The target is cysteine rich secretory protein 1 from Boreoeutheria.

Target sequence: MAMKHLLYLAATAGFLTILIVRAKPAPVPYNTLLTELATVQEEIVTVHNNLRRGVIPSASNMLKMDWSEEAAQNARMLSTQCELRESSAPRRRITNTFCGENMHLTSYAISWSNVIEIWYNESKYFKYGEWTSMDNGITIEHYTQVVWATSYLIGCGISSCPKRMSTQYLYVCHYCHEGNDLAKRNEPYNVGTPCEDCPNDCENKLCTNPCLYYDEYNNCKTQKRSFGCSRSTFCKASCLCDTEIK

Starting binder sequence: MSEERREYIKEMAKASLKKAKGYYIILYKKSGELRILLDIDGESMNIRDENPEEILALFKELLELFEEKARRDQ

Co-folded model of the target and the binder:
């Protein structure tokens, strides 16, 4: 969490004062966060794509994300569990693929932009290509999912979660294809000049040519070579896509 | 996991292990699932199934292939 509680001076009686801003995000009305609203969907997609454009080091294969209503329906349902408990993989299935998951639980409602920035700010602990220690409760998995190059569909949901004395809010986003492959977690995208891997399918530093299928295994090049595509049914991206980002 | 998928994975592993210089296998839990990371000479398979008994049975079979490889290299 990059934001910290800071000392501040608040204006009173009409004086101009220098406000030292608190680190805490401003509250918003819960009904402005419902992901059925097109403006909310646009905010979520736009914030993700802006963050994906700006990764350091720069990405050569970063796909532009689009909204997935299928993924959003799953995320909305999961948000009703009102607990920070990772869902099972079947609960994140959509047509032709599985999706990854980021969750955040708050004590008051904050904007989707703030939640997504909270996930992205794990980047301060991330160094591309290097194993990150999990000691001391440090996690980078929310960040790596946000910037996972081949995750090109996003769908999110939120629920209010009443407690005896307060209300909590559970934010859930699903990312398809699923990111954070254990073997590639520290390389969520290819390093290079923006759109280097998609020279004919580029929009504002993001690739626009996703492979609609994914490879179930990291050795699909070898499987395809050894057993051919008729036997390598787990290697759909390698077998069905050519120049598409996969 | 279908029987065809199991046999394909074992066949691929056995073929890949034949001249392998380095290999490892990890059984781990993620998202409420047991999973296998099988790595042979830097090429990996992340093997998943909703049924943990399928994963455990496959892990034991793959481990037997590793033991055979280790004996052969002796």
């Amino acid at each position: 969490m990059a934001m910290k509680h800071l000392l501040y001076l608040a204006a009173t009686a009409g004086f101009l004062t220098i406000l030292i801003v608190r680190a805490k995000p401003a509250p918003v009305p819960y009904n402005t966060l419902l992901t059925e609203l097109a403006t909310v969907q646009e905010e979520i997609v736009t914030v993700h794509n802006n963050l994906r454009r700006g990764v350091i080091p720069s990405a050569s294969n970063m796909l532009k994300m689009d909204w997935s209503e299928e993924a959003a329906q799953n995320a909305r349902m999961l948000s009703t569990q009102c607990e920070l408990r990772e869902s099972s993989a079947p609960r994140r299935r959509i047509t032709n693929t599985f999706c990854g998951e980021n969750m955040h639980l708050t004590s008051y409602a904050i904007s989707w932009s703030n939640v997504i920035e909270i996930w992205y700010n794990e980047s301060k602990y991330f160094k591309y290509g290097e194993w990150t220690s999990m000691d001391n409760g440090i996690t980078i998995e929310h960040y790596t999912q946000v910037v996972w190059a081949t995750s090109y569909l996003i769908g999110c949901g939120i629920s209010s979660c009443p407690k005896r004395m307060s209300t909590q809010y559970l934010y859930v986003c699903h990312y398809c294809h699923e990111g954070n492959d254990l073997a590639k977690r520290n390389e969520p995208y290819n390093v290079g000049t923006p759109c280097e891997d998609c020279p004919n399918d580029c929009e504002n530093k993001l690739c626009t040519n996703p492979c609609l299928y994914y490879d179930e295994y990291n050795n699909c090049k070898t499987q395809k070579r050894s057993f051919g595509c008729s036997r390598s049914t787990f290697c759909k991206a390698s077998c069905l896509c050519d120049t598409e980002i996969k | 996991m279908s029987e065809e998928r199991r046999e394909y994975i074992k066949e691929m592993a056995k073929a890949s292990l034949k001249k392998a210089k380095g290999y490892y296998i990890i059984l781990y839990k993620k998202s409420g699932e047991l999973r296998i990371l099988l790595d042979i000479d830097g090429e990996s398979m992340n093997i998943r199934d909703e049924n943990p008994e399928e994963i455990l049975a496959l892990f034991k079979e793959l481990l037997e292939l590793f033991e055979e490889k280790a004996r052969r290299d002796q």

Every structure and binding outcome here is a computed prediction, with no experimental measurement behind it.

Problem: The binder's M12, in its first helix, packs against target Q223 and F227. After M12V, does predicted binding go down?

Solution: No, it goes up, and M12V is kept. Valine holds the same contacts, and binder A15 now meets F227 too. The shorter side chain may let the helix settle closer.

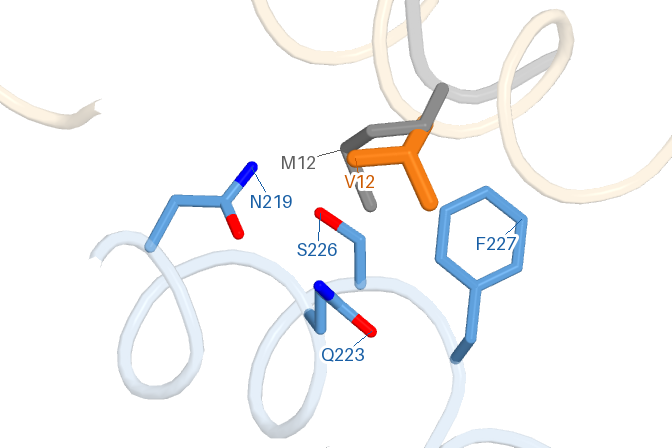
M12V, with the old side chain gray, the new one orange, and target N219, Q223, S226 and F227 blue. Only one of the repeated predictions is pictured each time, with dashes for its possible hydrogen bonds; a bond that most other predictions lack is treated as absent in the text.

Problem: In the same helix, R5 forms a salt bridge with target E216 and rests on F234, while E11 pairs with target R231 and rests on F227. Is the R5L/E11K variant expected to bind worse?

Solution: Yes, far worse, and the complex cannot be modelled with confidence. Leucine cannot form a salt bridge, and lysine would face a like charge. Either change could be responsible.

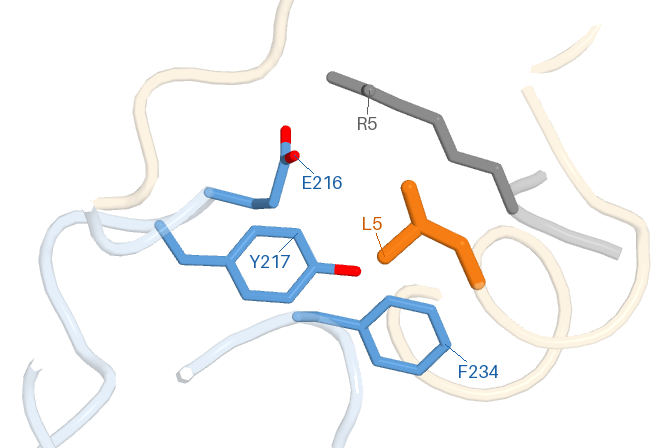
R5L beside target E216, Y217 and F234.

Problem: E43, in the binder's third strand, lies against target N219 and hydrogen bonds to T222. Will E43K let the binder engage more strongly in the prediction?

Solution: No, much less strongly, with no reliable placement on the target. Lysine cannot accept a hydrogen bond as glutamate can, and its charge may sit poorly near target K221.

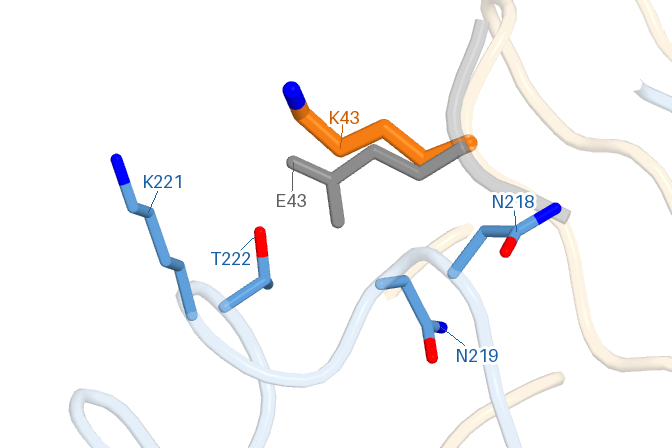
E43K beside target N218, N219, K221 and T222.

Problem: Further along that strand, I47 packs against target Y217. Does I47V strengthen or weaken the modelled complex?

Solution: It weakens it. Valine only grazes Y217, so isoleucine's extra carbon seems needed to reach the ring. A new backbone hydrogen bond between binder S31 and target E86 does not compensate.

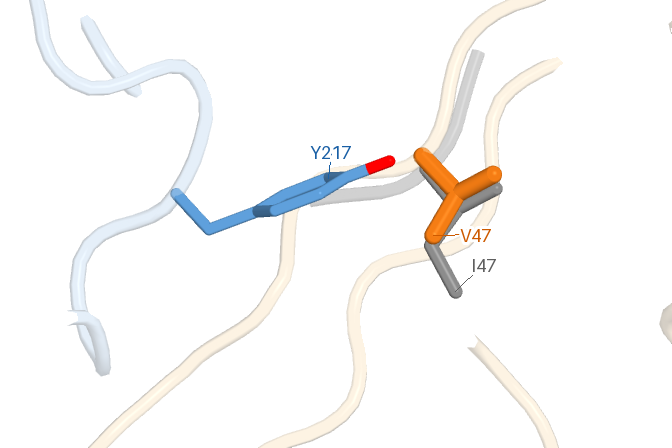
I47V beside target Y217.

Problem: S31, in a binder loop, touches and hydrogen bonds to target E86. Does S31R make this a weaker predicted binder?

Solution: No, binding is essentially unchanged, and serine stays. Arginine forms a salt bridge with E86 but approaches the positive target R92. Binder Y8 also loses its packing on Q223, and binder Y28 and L37 lose theirs on L182. Gains and losses may cancel.

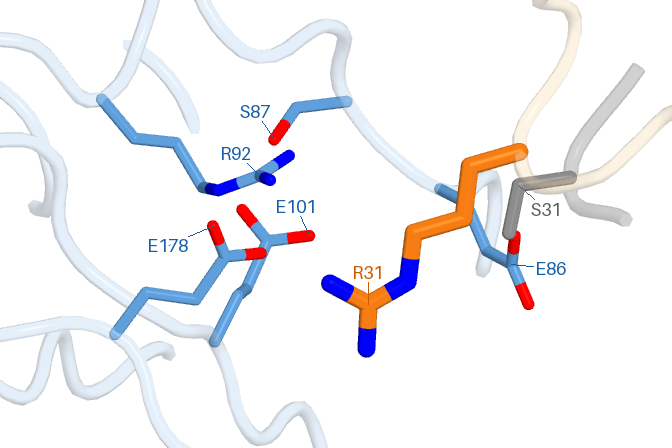
S31R among target E86, S87, R92, E101 and E178.

Problem: Binder E43 still contacts target N219 and T222. After E43P, does predicted binding drop?

Solution: Yes, sharply, and the binder's position becomes uncertain. Proline may distort the strand, but like lysine it also removes the carboxylate, suggesting that glutamate's own contacts matter.

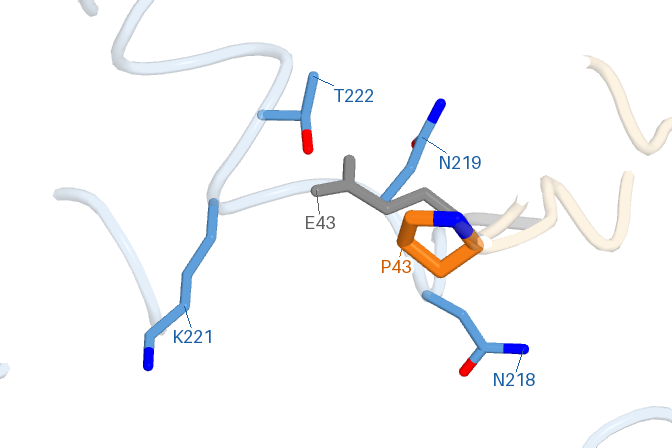
E43P beside target N218, N219, K221 and T222.

Problem: In the binder's first helix, E3 has no lasting target contact and S16 just brushes target T222. Is the E3K/S16L variant predicted to bind worse?

Solution: Yes, worse. K3 makes no lasting contact either, and L16 brushes N219. Binder S31, E43 and E50 gain contacts with target A89, T222 and R93, respectively, but binder A15, M45 and I47 lose their packing on F227, N219 and Y217. The binder seems to shift, though this variant cannot show which change is the cause.

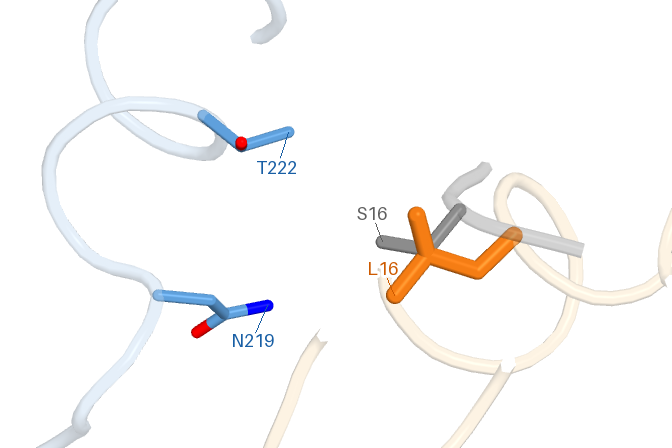
S16L beside target N219 and T222.

Problem: Y28, in the binder's first strand, rests on target L182. Will Y28R let the modelled binder engage more strongly?

Solution: No, about as strongly, so tyrosine stays. Arginine hardly reaches L182, suggesting that this contact contributes little.

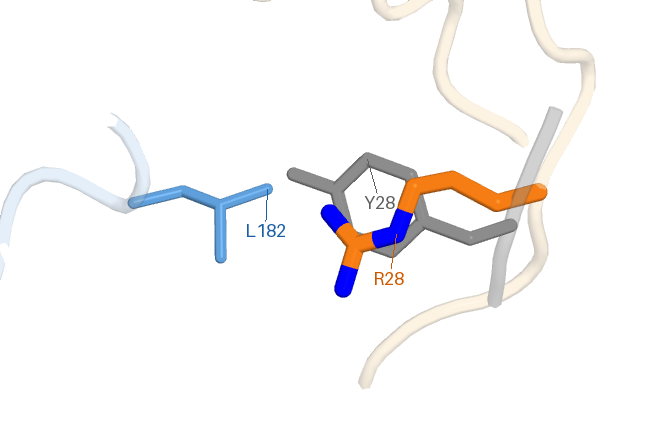
Y28R beside target L182.

Problem: S44, in the binder's third strand, pairs its backbone with target N218 and N219 and also hydrogen bonds to N218 through a side chain. Does S44T strengthen or weaken the predicted complex?

Solution: It does neither, and serine stays. Threonine, another small hydroxyl residue, preserves these bonds, although binder Y8 loses its packing on target Q223.

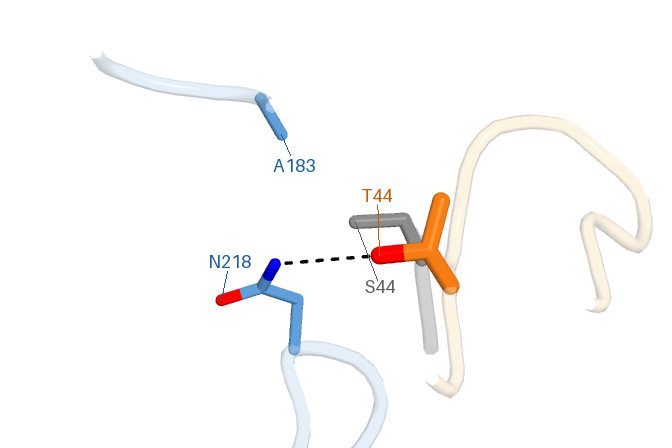
S44T beside target A183 and N218.

Problem: A15, in the binder's first helix, touches target F227. Does A15Y make this a weaker predicted binder?

Solution: No, a stronger one, and A15Y joins M12V in the best design so far. Tyrosine lies across target T222, S226 and F227 and hydrogen bonds to S226. Its ring probably covers helix surface that alanine cannot reach.

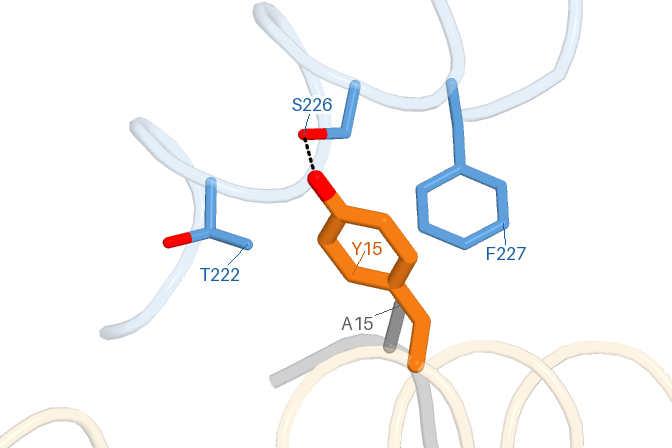
A15Y beside target T222, S226 and F227.

Problem: N46, in the binder's third strand, only skims target L182 and Y217, and E67, in its second helix, has no lasting target contact. After N46D/E67I, does computed binding go down?

Solution: No, it rises, and both changes are carried forward. D46 skims the same residues and I67 stays off the interface. The contacts do not explain the gain, and neither change can be credited alone.

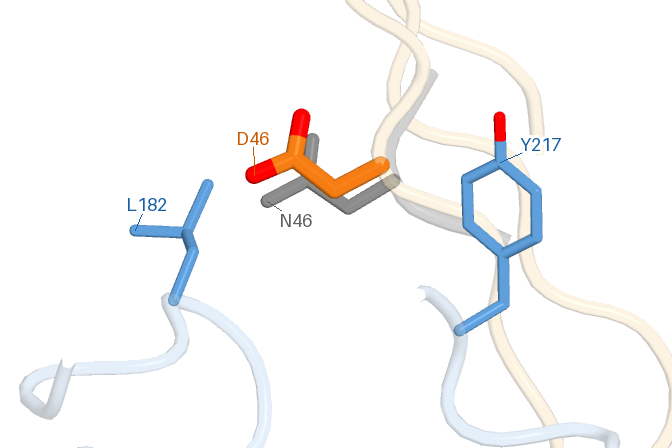
N46D beside target L182 and Y217.

Problem: Q74, at the binder's C-terminus, makes no steady contact with the target. Is the Q74E variant expected to bind worse?

Solution: No, about equally, and glutamine stays. Glutamate makes no steady contact either, so its charge probably has little to act on.

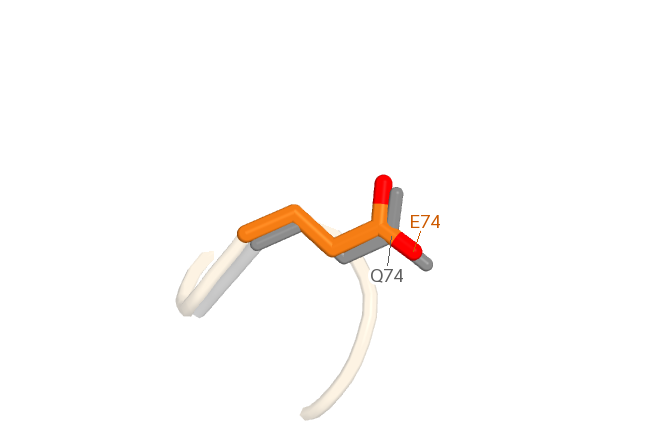
Q74E, with no target residue near enough to draw.

Problem: Binder S16 lightly touches target T222. Will S16L by itself let the binder engage more strongly in the prediction?

Solution: No, less strongly. Leucine merely brushes N219 and T222, while binder Y8 loses its hydrogen bond to S232 and binder Y15 its packing on T222. Both variants carrying S16L lose contacts elsewhere, suggesting that the added bulk nudges the helix out of place.

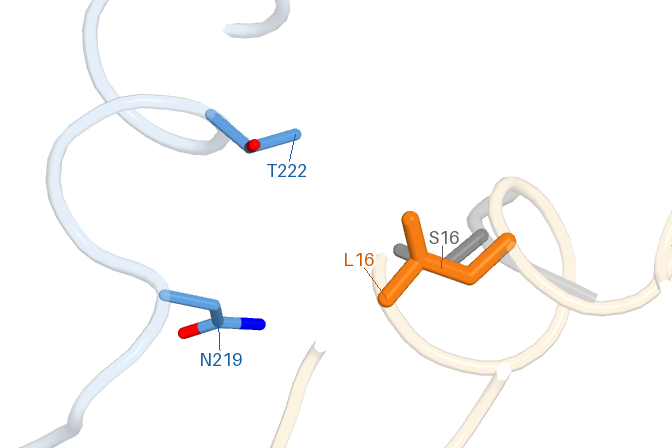
S16L beside target N219 and T222.

Problem: Binder Y15 covers target T222, S226 and F227 and hydrogen bonds to S226. Does Y15K strengthen or weaken the modelled complex?

Solution: It weakens it greatly. Lysine still touches S226 and F227 but gives up T222 and the hydrogen bond. A flexible, charged chain is probably a poor substitute for a broad ring on this uncharged patch.

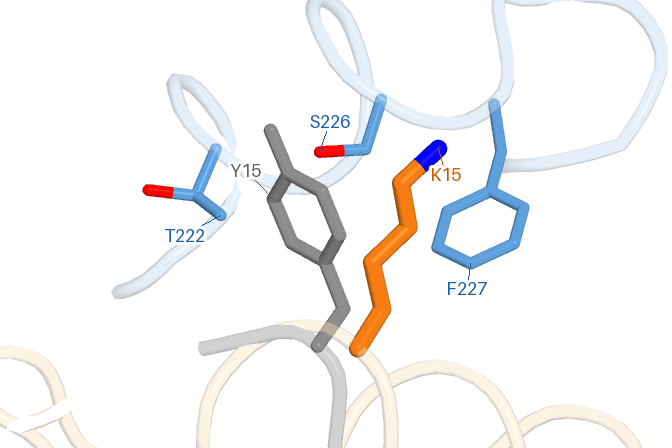
Y15K beside target T222, S226 and F227.

Problem: Binder S44 is hydrogen bonded to target N218 and N219. Does S44Q make this a weaker predicted binder?

Solution: Yes, weaker. Glutamine reaches target A183, but of the hydrogen bonds only the backbone link to N218 survives. Since threonine is tolerated, a short hydroxyl side chain seems to suit the close backbone pairing.

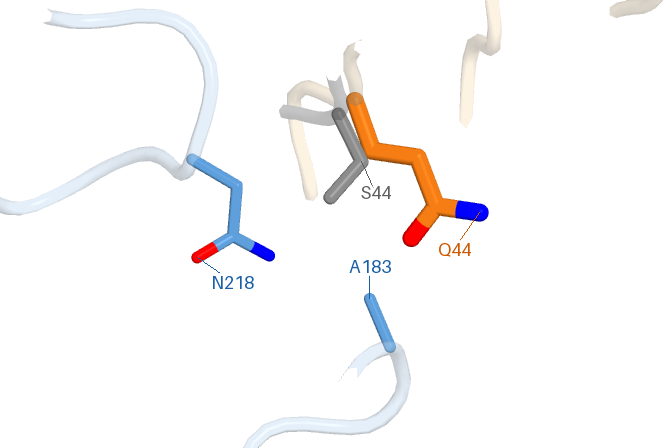
S44Q beside target A183 and N218.

Problem: Y8, in the binder's first helix, nestles among target Q223, F227, R231, S232 and F234, hydrogen bonding to Q223 and S232. After Y8H, does predicted binding fall?

Solution: Yes, steeply. Histidine keeps the bond to Q223 and the packing on F227 and F234, but loses R231 and S232. The smaller ring apparently cannot span the site.

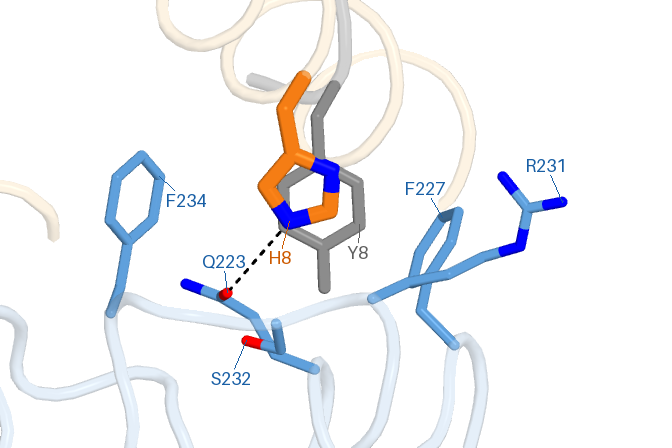
Y8H among target Q223, F227, R231, S232 and F234.

The best design overall carries M12V/A15Y/N46D/E67I and is predicted to bind far better than the starting one, with a confidently modelled interface.

Final binder sequence: MSEERREYIKEVAKYSLKKAKGYYIILYKKSGELRILLDIDGESMDIRDENPEEILALFKELLELFIEKARRDQ

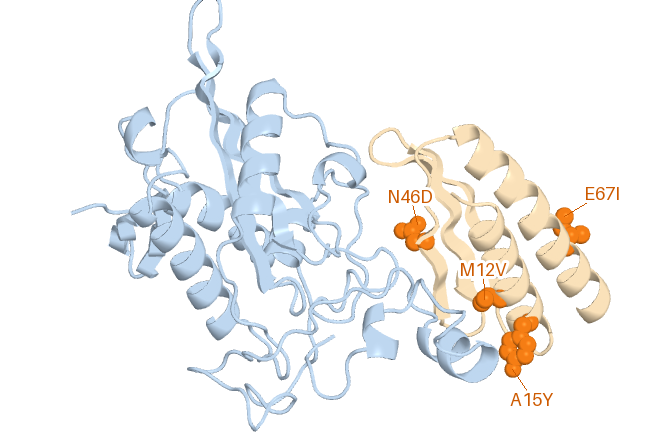
The final complex, with the target pale blue, the binder pale orange and the side chains that differ from the start as orange spheres.

The predictions favor a binder whose first helix covers the target surface around F227, with tyrosines at 8 and 15 for packing and hydrogen bonds, a compact valine at 12 and a small serine at 16. They also favor keeping binder R5 and E11 opposite target E216 and R231, although these are tested only together.

Along the third strand, they favor glutamate at 43 facing target N219 and T222, serine or threonine at 44 for backbone pairing with N218 and N219, and isoleucine at 47 to reach Y217. D46 and I67 are favored as a pair, for reasons unclear, while binder positions 28, 31 and 74 tolerate the changes tried. The predictions argue against replacing tyrosine 8 with histidine or tyrosine 15 with lysine, putting lysine or proline at 43, adding long side chains at 16 or 44, and shortening the one at 47.